Engineer: The target is an ABM domain-containing protein from Venturia, with the sequence MSTQSTIHITFELPPKSLPKFYNALKTLQQHVIAEPECVYFNCFELPKQPGKVRIVKIWNQDKKWRKEAQARKSYYEPFMRVVNALETKPKKVEALQPIEGFYFGR

The starting minibinder is NAAADEAQDEEQRDMIEAVAYRAAANPGGGPEYSLFVPQVLARYAKSLKVDKIRERTIEMVKRILSPEDFRGFLALYRQ

The two are predicted to dock like this:
């Protein structure tokens, strides 16, 4: 599907800051999943890497839409303020292209 | 490798652009706003690995931000 975009964002945070980060992320999540274009949202710890957290988002819209509409939503501001105060390195953003025929969700 | 660095830098540039546009939409932010946006932009711009992308990103930030916010960004970026 050429009209889908997948993004992985990996944060590096002090482990003691994770509760504050997760509280802010929960609020962001409510805005993100309310968007009709949001197909998937989840958050993961990276095993044996304390303080590294990854979110995965899938949108049923292309990268241009994500860049020009979704990423500019004002509801990101409170989350970015918290992340900016807590992260020890800039987050890493990876755009992934889905390979047709492999998606399965239960 | 160089292709992977370029792809990562393009994503970071897009994020920097989104932050700059959100800042431009709220030009009258308080003290915490005025410190937050230049710091975020400068830190992320410093993380760019590909020189051409970094140069173009700085030019883009200049076009989007007010002159005052851009001066703050540039001062922090050069540290």
């Amino acid at each position: 599907m050429s009209t889908q975009s997948t993004i992985h964002i990996t944060f590096e945070l002090p482990p003691k800051s994770l509760p504050k980060f997760y509280n802010a992320l929960k609020t962001l999540q409510q805005h993100v999943i309310a968007e009709p274009e949001c197909v998937y949202f989840n958050c993961f710890e990276l095993p044996k890497q304390p303080g590294k957290v990854r979110i995965v988002k899938i949108w049923n819209q292309d990268k241009k839409w994500r860049k020009e509409a979704q990423a500019r939503k004002s509801y990101y501001e409170p989350f970015m303020r918290v992340v900016n105060a807590l992260e020890t390195k800039p987050k890493k953003v990876e755009a992934l292209q889905p390979i047709e025929g492999f998606y399965f969700g239960r | 490798n160089a292709a992977a660095d370029e792809a990562q830098d393009e994503e970071q540039r897009d994020m920097i652009e989104a932050v700059a546009y959100r800042a431009a939409a709220n030009p009258g932010g308080g003290p915490e706003y005025s410190l937050f946006v230049p710091q975020v932009l400068a830190r992320y711009a410093k993380s760019l690995k590909v020189d051409k992308i970094r140069e173009r990103t700085i030019e883009m930030v200049k076009r989007i931000l007010s002159p005052e916010d851009f001066r703050g960004f540039l001062a922090l970026y050069r540290q």

Analyst: All structures and binding effects here are computed predictions, not laboratory measurements.

Engineer: The first design makes Y21Q/S47G, in binder helices 1 and 2. What happens?

Analyst: The starting binder has no reliable placement on the target, so neither old residue has known partners. Predicted affinity falls, and the placement stays uncertain. Glycine may loosen helix 2, but there are no contacts to explain the result. The start remains the reference, the best design so far.

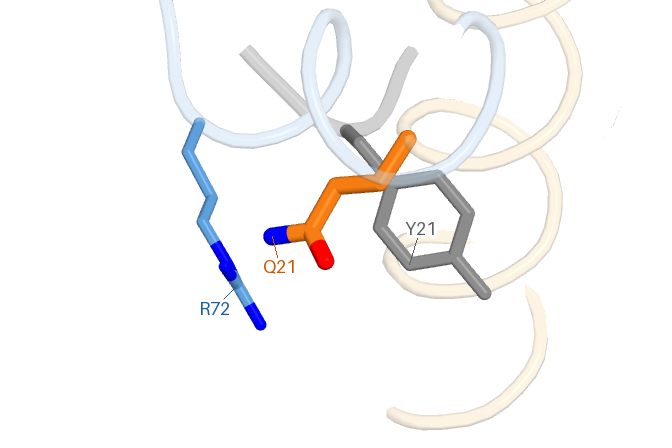
Binder change Y21Q near target R72, with the old side chain gray, the new one orange and target residues blue. Here and below, any dashes link polar atoms that lie close in one sampled model; the text counts only contacts that most of the models share.

Engineer: What about R43F, in helix 2?

Analyst: R43 likewise has no contacts that can be trusted. The change is predicted to be deleterious and is dropped. The binder still finds no clear position, so the cost of trading this charge for an aromatic ring has no structural explanation.

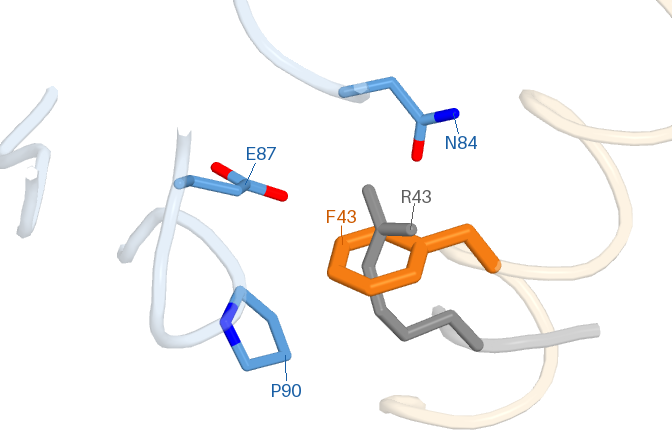
R43F with target N84, E87 and P90.

Engineer: And Q8E/M15E, both in helix 1?

Analyst: Neither old residue has a defined partner. The pair is expected to enhance affinity and becomes the reference. The binder now docks convincingly, with E8 forming a salt bridge to target K92 and E15 to target K91. Acids plausibly suit these neighboring strand lysines, though the credit cannot be divided between them.

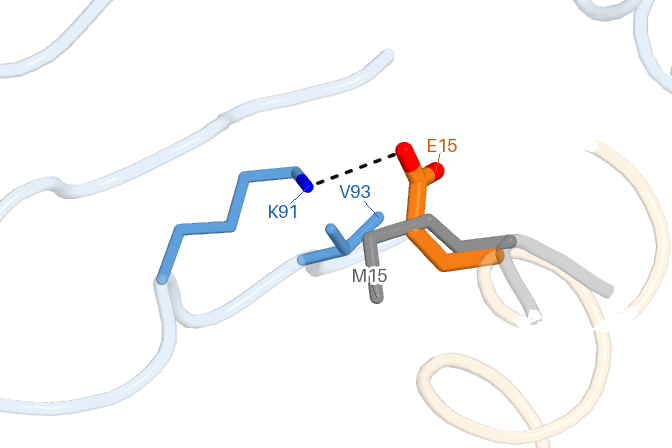
M15E with target K91 and V93.

Engineer: What does R43K do on that background?

Analyst: R43 hydrogen-bonds to target N84 and lies against target E87 in a salt bridge. With lysine, predicted affinity rises, and the change is kept. K43 preserves the hydrogen bond and the bridge, adds a bond to the backbone of N84 and touches target P90. Its smaller charged tip may fit better where the target's helix gives way to a loop.

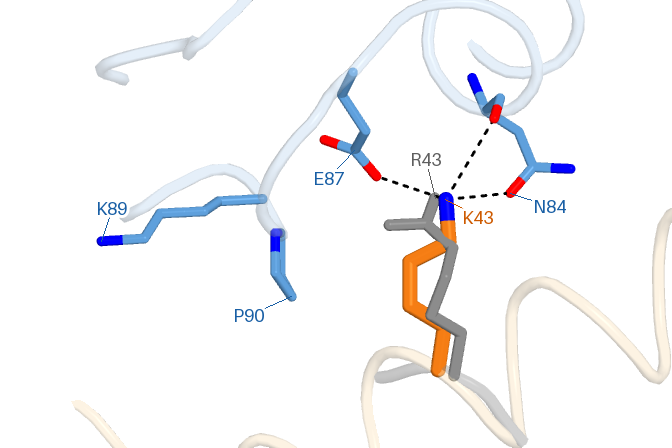
R43K with target N84, E87, K89 and P90.

Engineer: How does E8H/Y44W fare?

Analyst: E8 pairs with target K92. Y44, in helix 2, rests against target M80, P90 and K91 and hydrogen-bonds to E87. The design is computed to be strongly unfavorable and no longer docks reliably, so the reference stands. Histidine gives up the negative charge, while tryptophan is bulkier and lacks the hydroxyl. Either could be responsible.

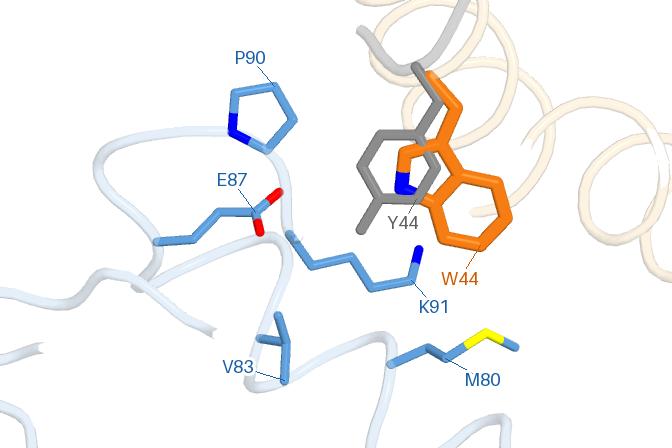
Y44W with target M80, V83, E87, P90 and K91.

Engineer: What about E15Y by itself?

Analyst: E15 bridges to target K91 and touches V93. Tyrosine is expected to reduce affinity and is not kept. It contacts target M80 and K91 and hydrogen-bonds to the latter, but cannot form a salt bridge. Binder R22 also loses its bridge to target E77, and binder F36 leaves M80. The ring's new contacts apparently do not repay these losses.

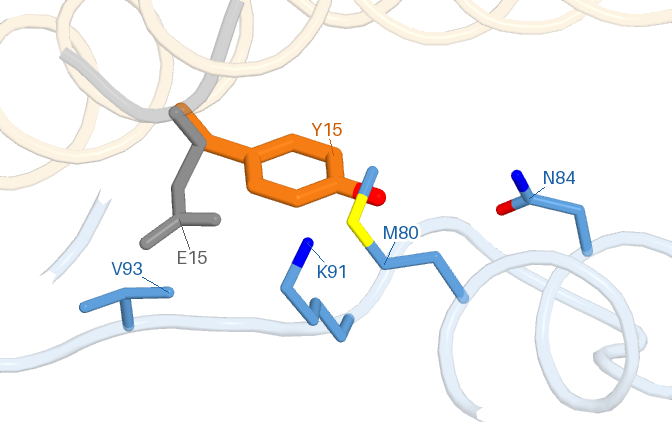
E15Y with target M80, N84, K91 and V93.

Engineer: And D14W/A18P, in helix 1?

Analyst: D14 makes a salt bridge with target K67, and A18 sits against target A71. Predicted affinity falls sharply, the placement becomes uncertain, and both changes are discarded. Tryptophan removes a charge pair and proline interrupts a helix's backbone hydrogen bonding, so either might unseat the binder.

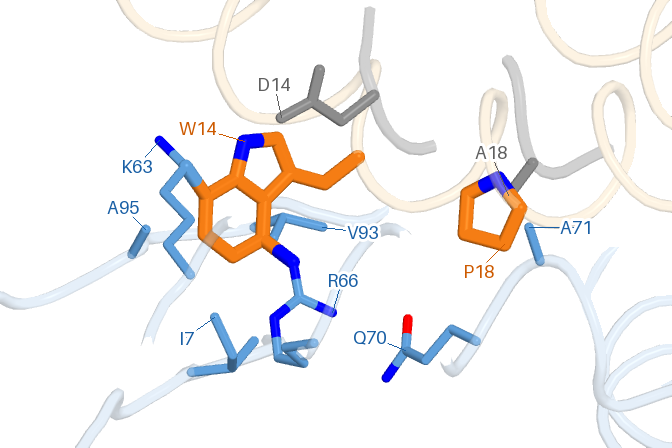
D14W/A18P with target I7, K63, R66, Q70, A71, V93 and A95.

Engineer: What comes of E11D/E68A?

Analyst: E11, in helix 1, bridges to target K63 and R66 and touches V93 and A95. E68, in helix 4, has no lasting contact with the target. The pair is predicted to be beneficial and carries forward. D11 gives up the bridges but lies along target V93, E94 and A95, hydrogen-bonding to the backbone of A95. The shorter acid may suit this strand, although A68, still out of contact, could contribute indirectly.

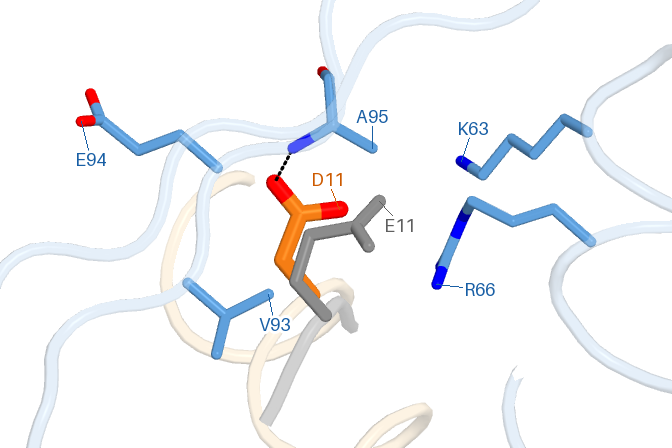
E11D with target K63, R66, V93, E94 and A95.

Engineer: What about R54K, in helix 3?

Analyst: R54 does not consistently touch the target. The change is expected to reduce affinity greatly, and no dependable docking survives, so arginine stays. Interface contacts do not explain this. Arginine might support the binder's own fold, but that is conjecture.

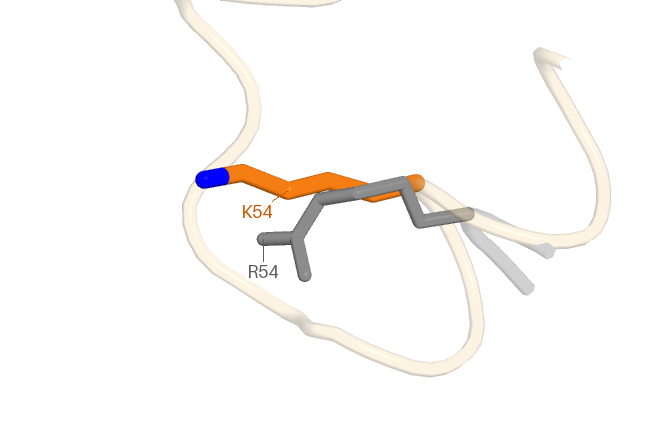
R54K laid onto the earlier design's pose, with no target residue close enough to draw.

Engineer: How about D14Q/K43F?

Analyst: D14 pairs with target K67, while K43 bonds to target N84, bridges to E87 and touches P90. This design is predicted to be highly deleterious and is set aside. Its position on the target is unresolved. Removing a salt bridge from each of the contacting helices is a likely cause, though their shares are unknown.

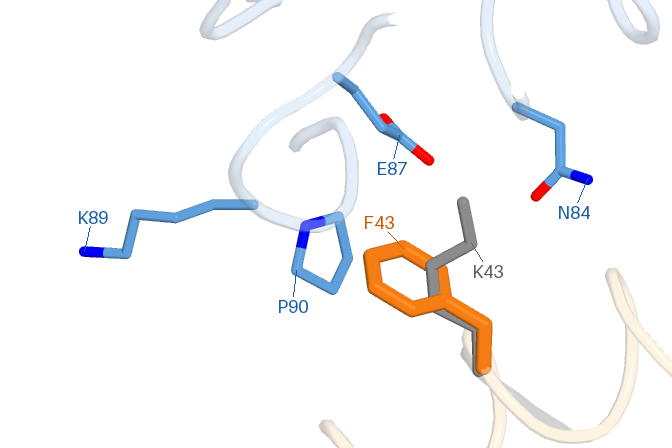
K43F laid onto the earlier design's pose, with target N84, E87, K89 and P90.

Engineer: What does Q12M/F70Y do?

Analyst: Q12, in helix 1, only grazes target P90, K91 and V93, and F70, in helix 4, makes no persistent contact. Predicted affinity rises, giving a new reference. M12 settles against target K91, perhaps because a flexible nonpolar side chain suits the lysine's hydrocarbon stem. Y70 stays out of contact, but an indirect effect cannot be excluded.

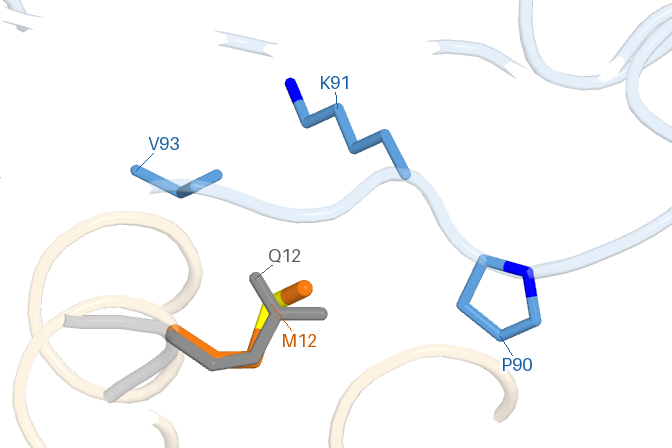
Q12M with target P90, K91 and V93.

Engineer: And P38V, in helix 2?

Analyst: P38 has no regular partner on the target. The change is computed to be favorable and is retained. Valine has no partner either, and binder E8 loses its salt bridge to target K92 while still touching it, so contacts do not account for the gain. Replacing proline may steady the helix that presents binder F36, K43 and Y44.

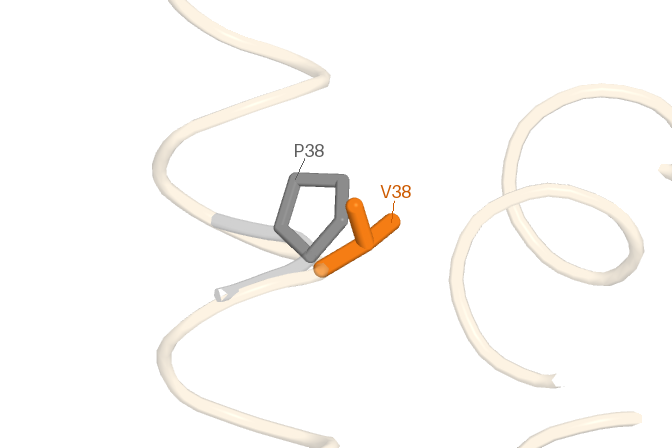
P38V, with no target residue close enough to draw.

Engineer: What happens with Y21H/K43H?

Analyst: Y21 leans on target R72, and K43 bonds to target N84 and E87. Predicted affinity falls steeply, leaving the reference unchanged. H21 merely brushes target A71. H43 hydrogen-bonds to E87 and touches P90, but lacks the salt bridge and the bonds to N84. Binder R22 also loses its hold on target A71, R72 and Y76. Histidine may be too short at either site, and too weakly charged to replace lysine.

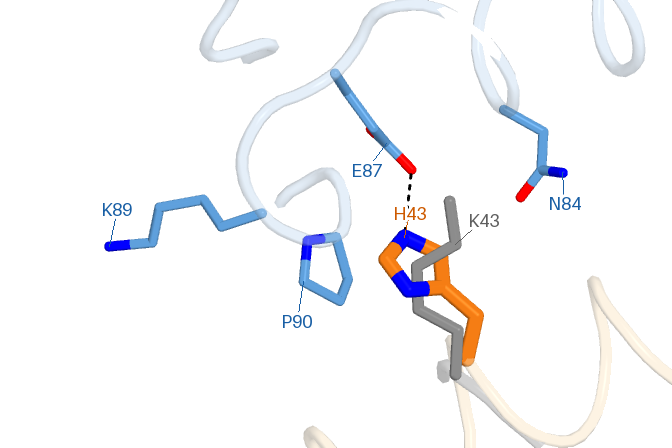
K43H with target N84, E87, K89 and P90.

Engineer: And E8M/R22E?

Analyst: E8 touches target K92. R22, in helix 1, hydrogen-bonds to the backbone of target A71, lies against R72 and Y76, and bridges to E77. The pair is computed to be very unfavorable and is not adopted. M8 still touches K92, but E22 puts a negative charge beside E77, and binder D14, A18 and Y21 lose packing contacts. Charge repulsion is the likelier culprit, though it is not isolated here.

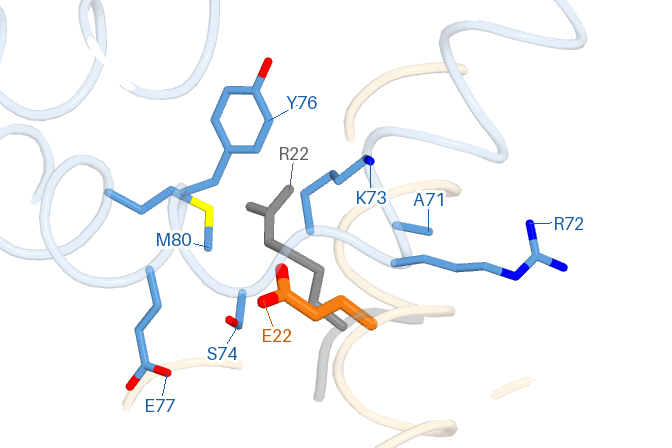
R22E with target A71, R72, K73, S74, Y76, E77 and M80.

Engineer: What about E8D/E15Y?

Analyst: E8 rests on target K92, and E15 contacts target K91 and V93, with a salt bridge to K91. The combination is expected to reduce affinity, so both glutamates stay. D8 restores a bridge to K92, while Y15 keeps the packing but offers K91 a hydrogen bond in place of the charge pair. This agrees with E15Y alone and suggests that the charge at position 15 matters.

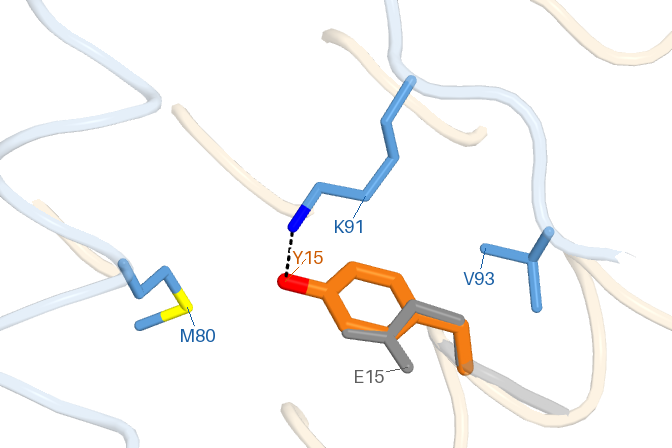
E15Y with target M80, K91 and V93.

Engineer: How does F36V/Y44L, in helix 2, turn out?

Analyst: F36 covers target M80 and R81. Y44 hydrogen-bonds to target E87 and lies against P90 and K91. Predicted affinity falls a long way, and the design is dropped. Of those partners, V36 keeps only R81 and L44 only K91, and binder R22 loses its bridge to target E77. The smaller side chains probably cannot span the surface that the rings cover.

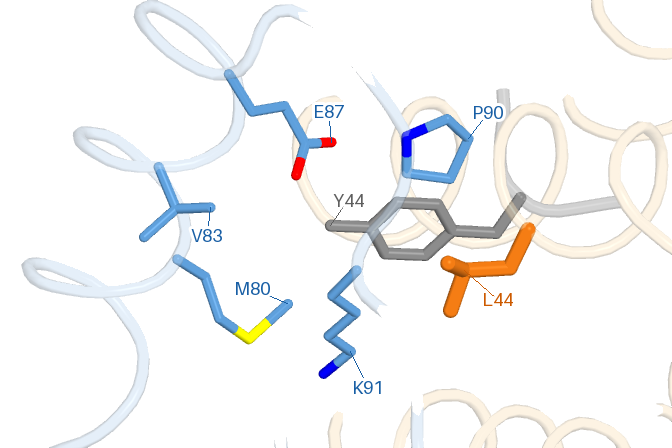
Y44L with target M80, V83, E87, P90 and K91.

Engineer: And E15L/Y44I?

Analyst: E15 bridges to target K91 and touches V93, while Y44 reaches target E87, P90 and K91. These changes are predicted to be severely deleterious, and neither is kept. L15 touches K91 without a charge pair, I44 loses steady contact altogether, and binder M12 leaves K91. Nonpolar side chains alone seem insufficient around this charged loop.

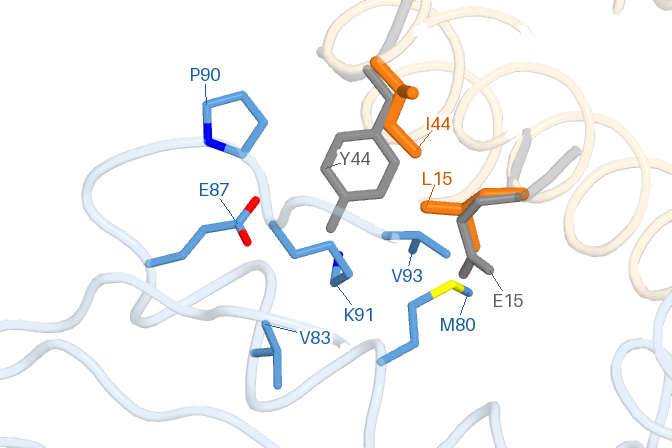
E15L/Y44I with target M80, V83, E87, P90, K91 and V93.

Engineer: What does D11E/K43R do?

Analyst: D11 bonds to the backbone of target A95, and K43 to the backbone and side chain of target N84 as well as to E87. Restoring the starting residues is computed to be unfavorable, so the reference holds. E11 bridges to target K63, and R43 still engages N84 and E87, but both backbone hydrogen bonds disappear. The shorter side chains may be better placed to make them, consistent with the earlier designs.

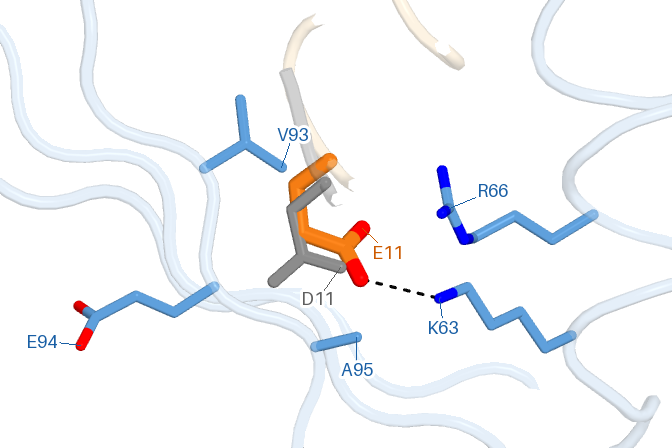
D11E with target K63, R66, V93, E94 and A95.

Engineer: What about S47M, in helix 2?

Analyst: S47 sits against target P90. With methionine, predicted affinity falls, and serine stays. M47 also touches P90, but the interface shifts: binder M12 leaves target K91, E15 leaves V93, and K43 loses its backbone bond to N84. Binder E17 gains bridges to target K67 and R72, while binder R13 nears the like-charged K67. The extra bulk may push the binder out of register.

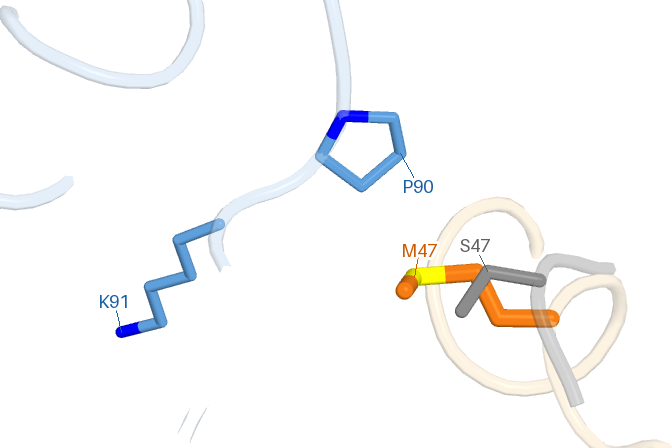
S47M with target P90 and K91.

Engineer: Which design is best overall?

Analyst: It is the reference carrying Q8E/E11D/Q12M/M15E/P38V/R43K/E68A/F70Y, which has a confidently modelled interface and far higher predicted affinity than the start. Its sequence is NAAADEAEDEDMRDEIEAVAYRAAANPGGGPEYSLFVVQVLAKYAKSLKVDKIRERTIEMVKRILSPADYRGFLALYRQ

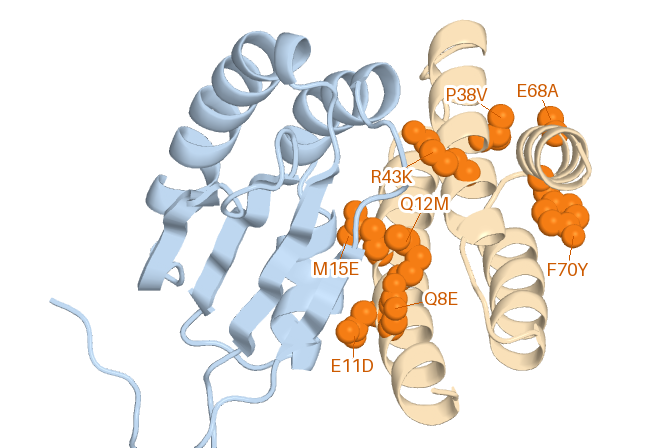
The final complex, with the target pale blue, the binder pale orange and side chains that differ from the start as orange spheres.

Engineer: What does this target want from a binder?

Analyst: The predictions favor two helices that match the target's charges and reach its backbone. Helix 1 offers acids: E15 to target K91, D14 to K67, E8 beside K92, and a short D11 to the backbone of A95. Binder M12 adds nonpolar contact with target K91, a small A18 meets A71, Y21 lies on R72, and a positive R22 pairs with E77.

On helix 2, the favored arrangement has lysine at 43 for target N84 and E87, tyrosine at 44 for E87, P90 and K91, and a small serine at 47 beside P90. Binder F36 and V40 cover target M80, while E32 and Y33, never varied, meet target R81 and E77 respectively. Away from the interface, valine is preferred to proline at 38, and arginine to lysine at 54.

The predictions argue against tyrosine at 15, bulk at 47 and phenylalanine at 43. With less certainty, because the changes come in pairs, they also disfavor an acid at 22, proline at 18, losing the charge at 14, and replacing the aromatic residues at 21, 36 and 44.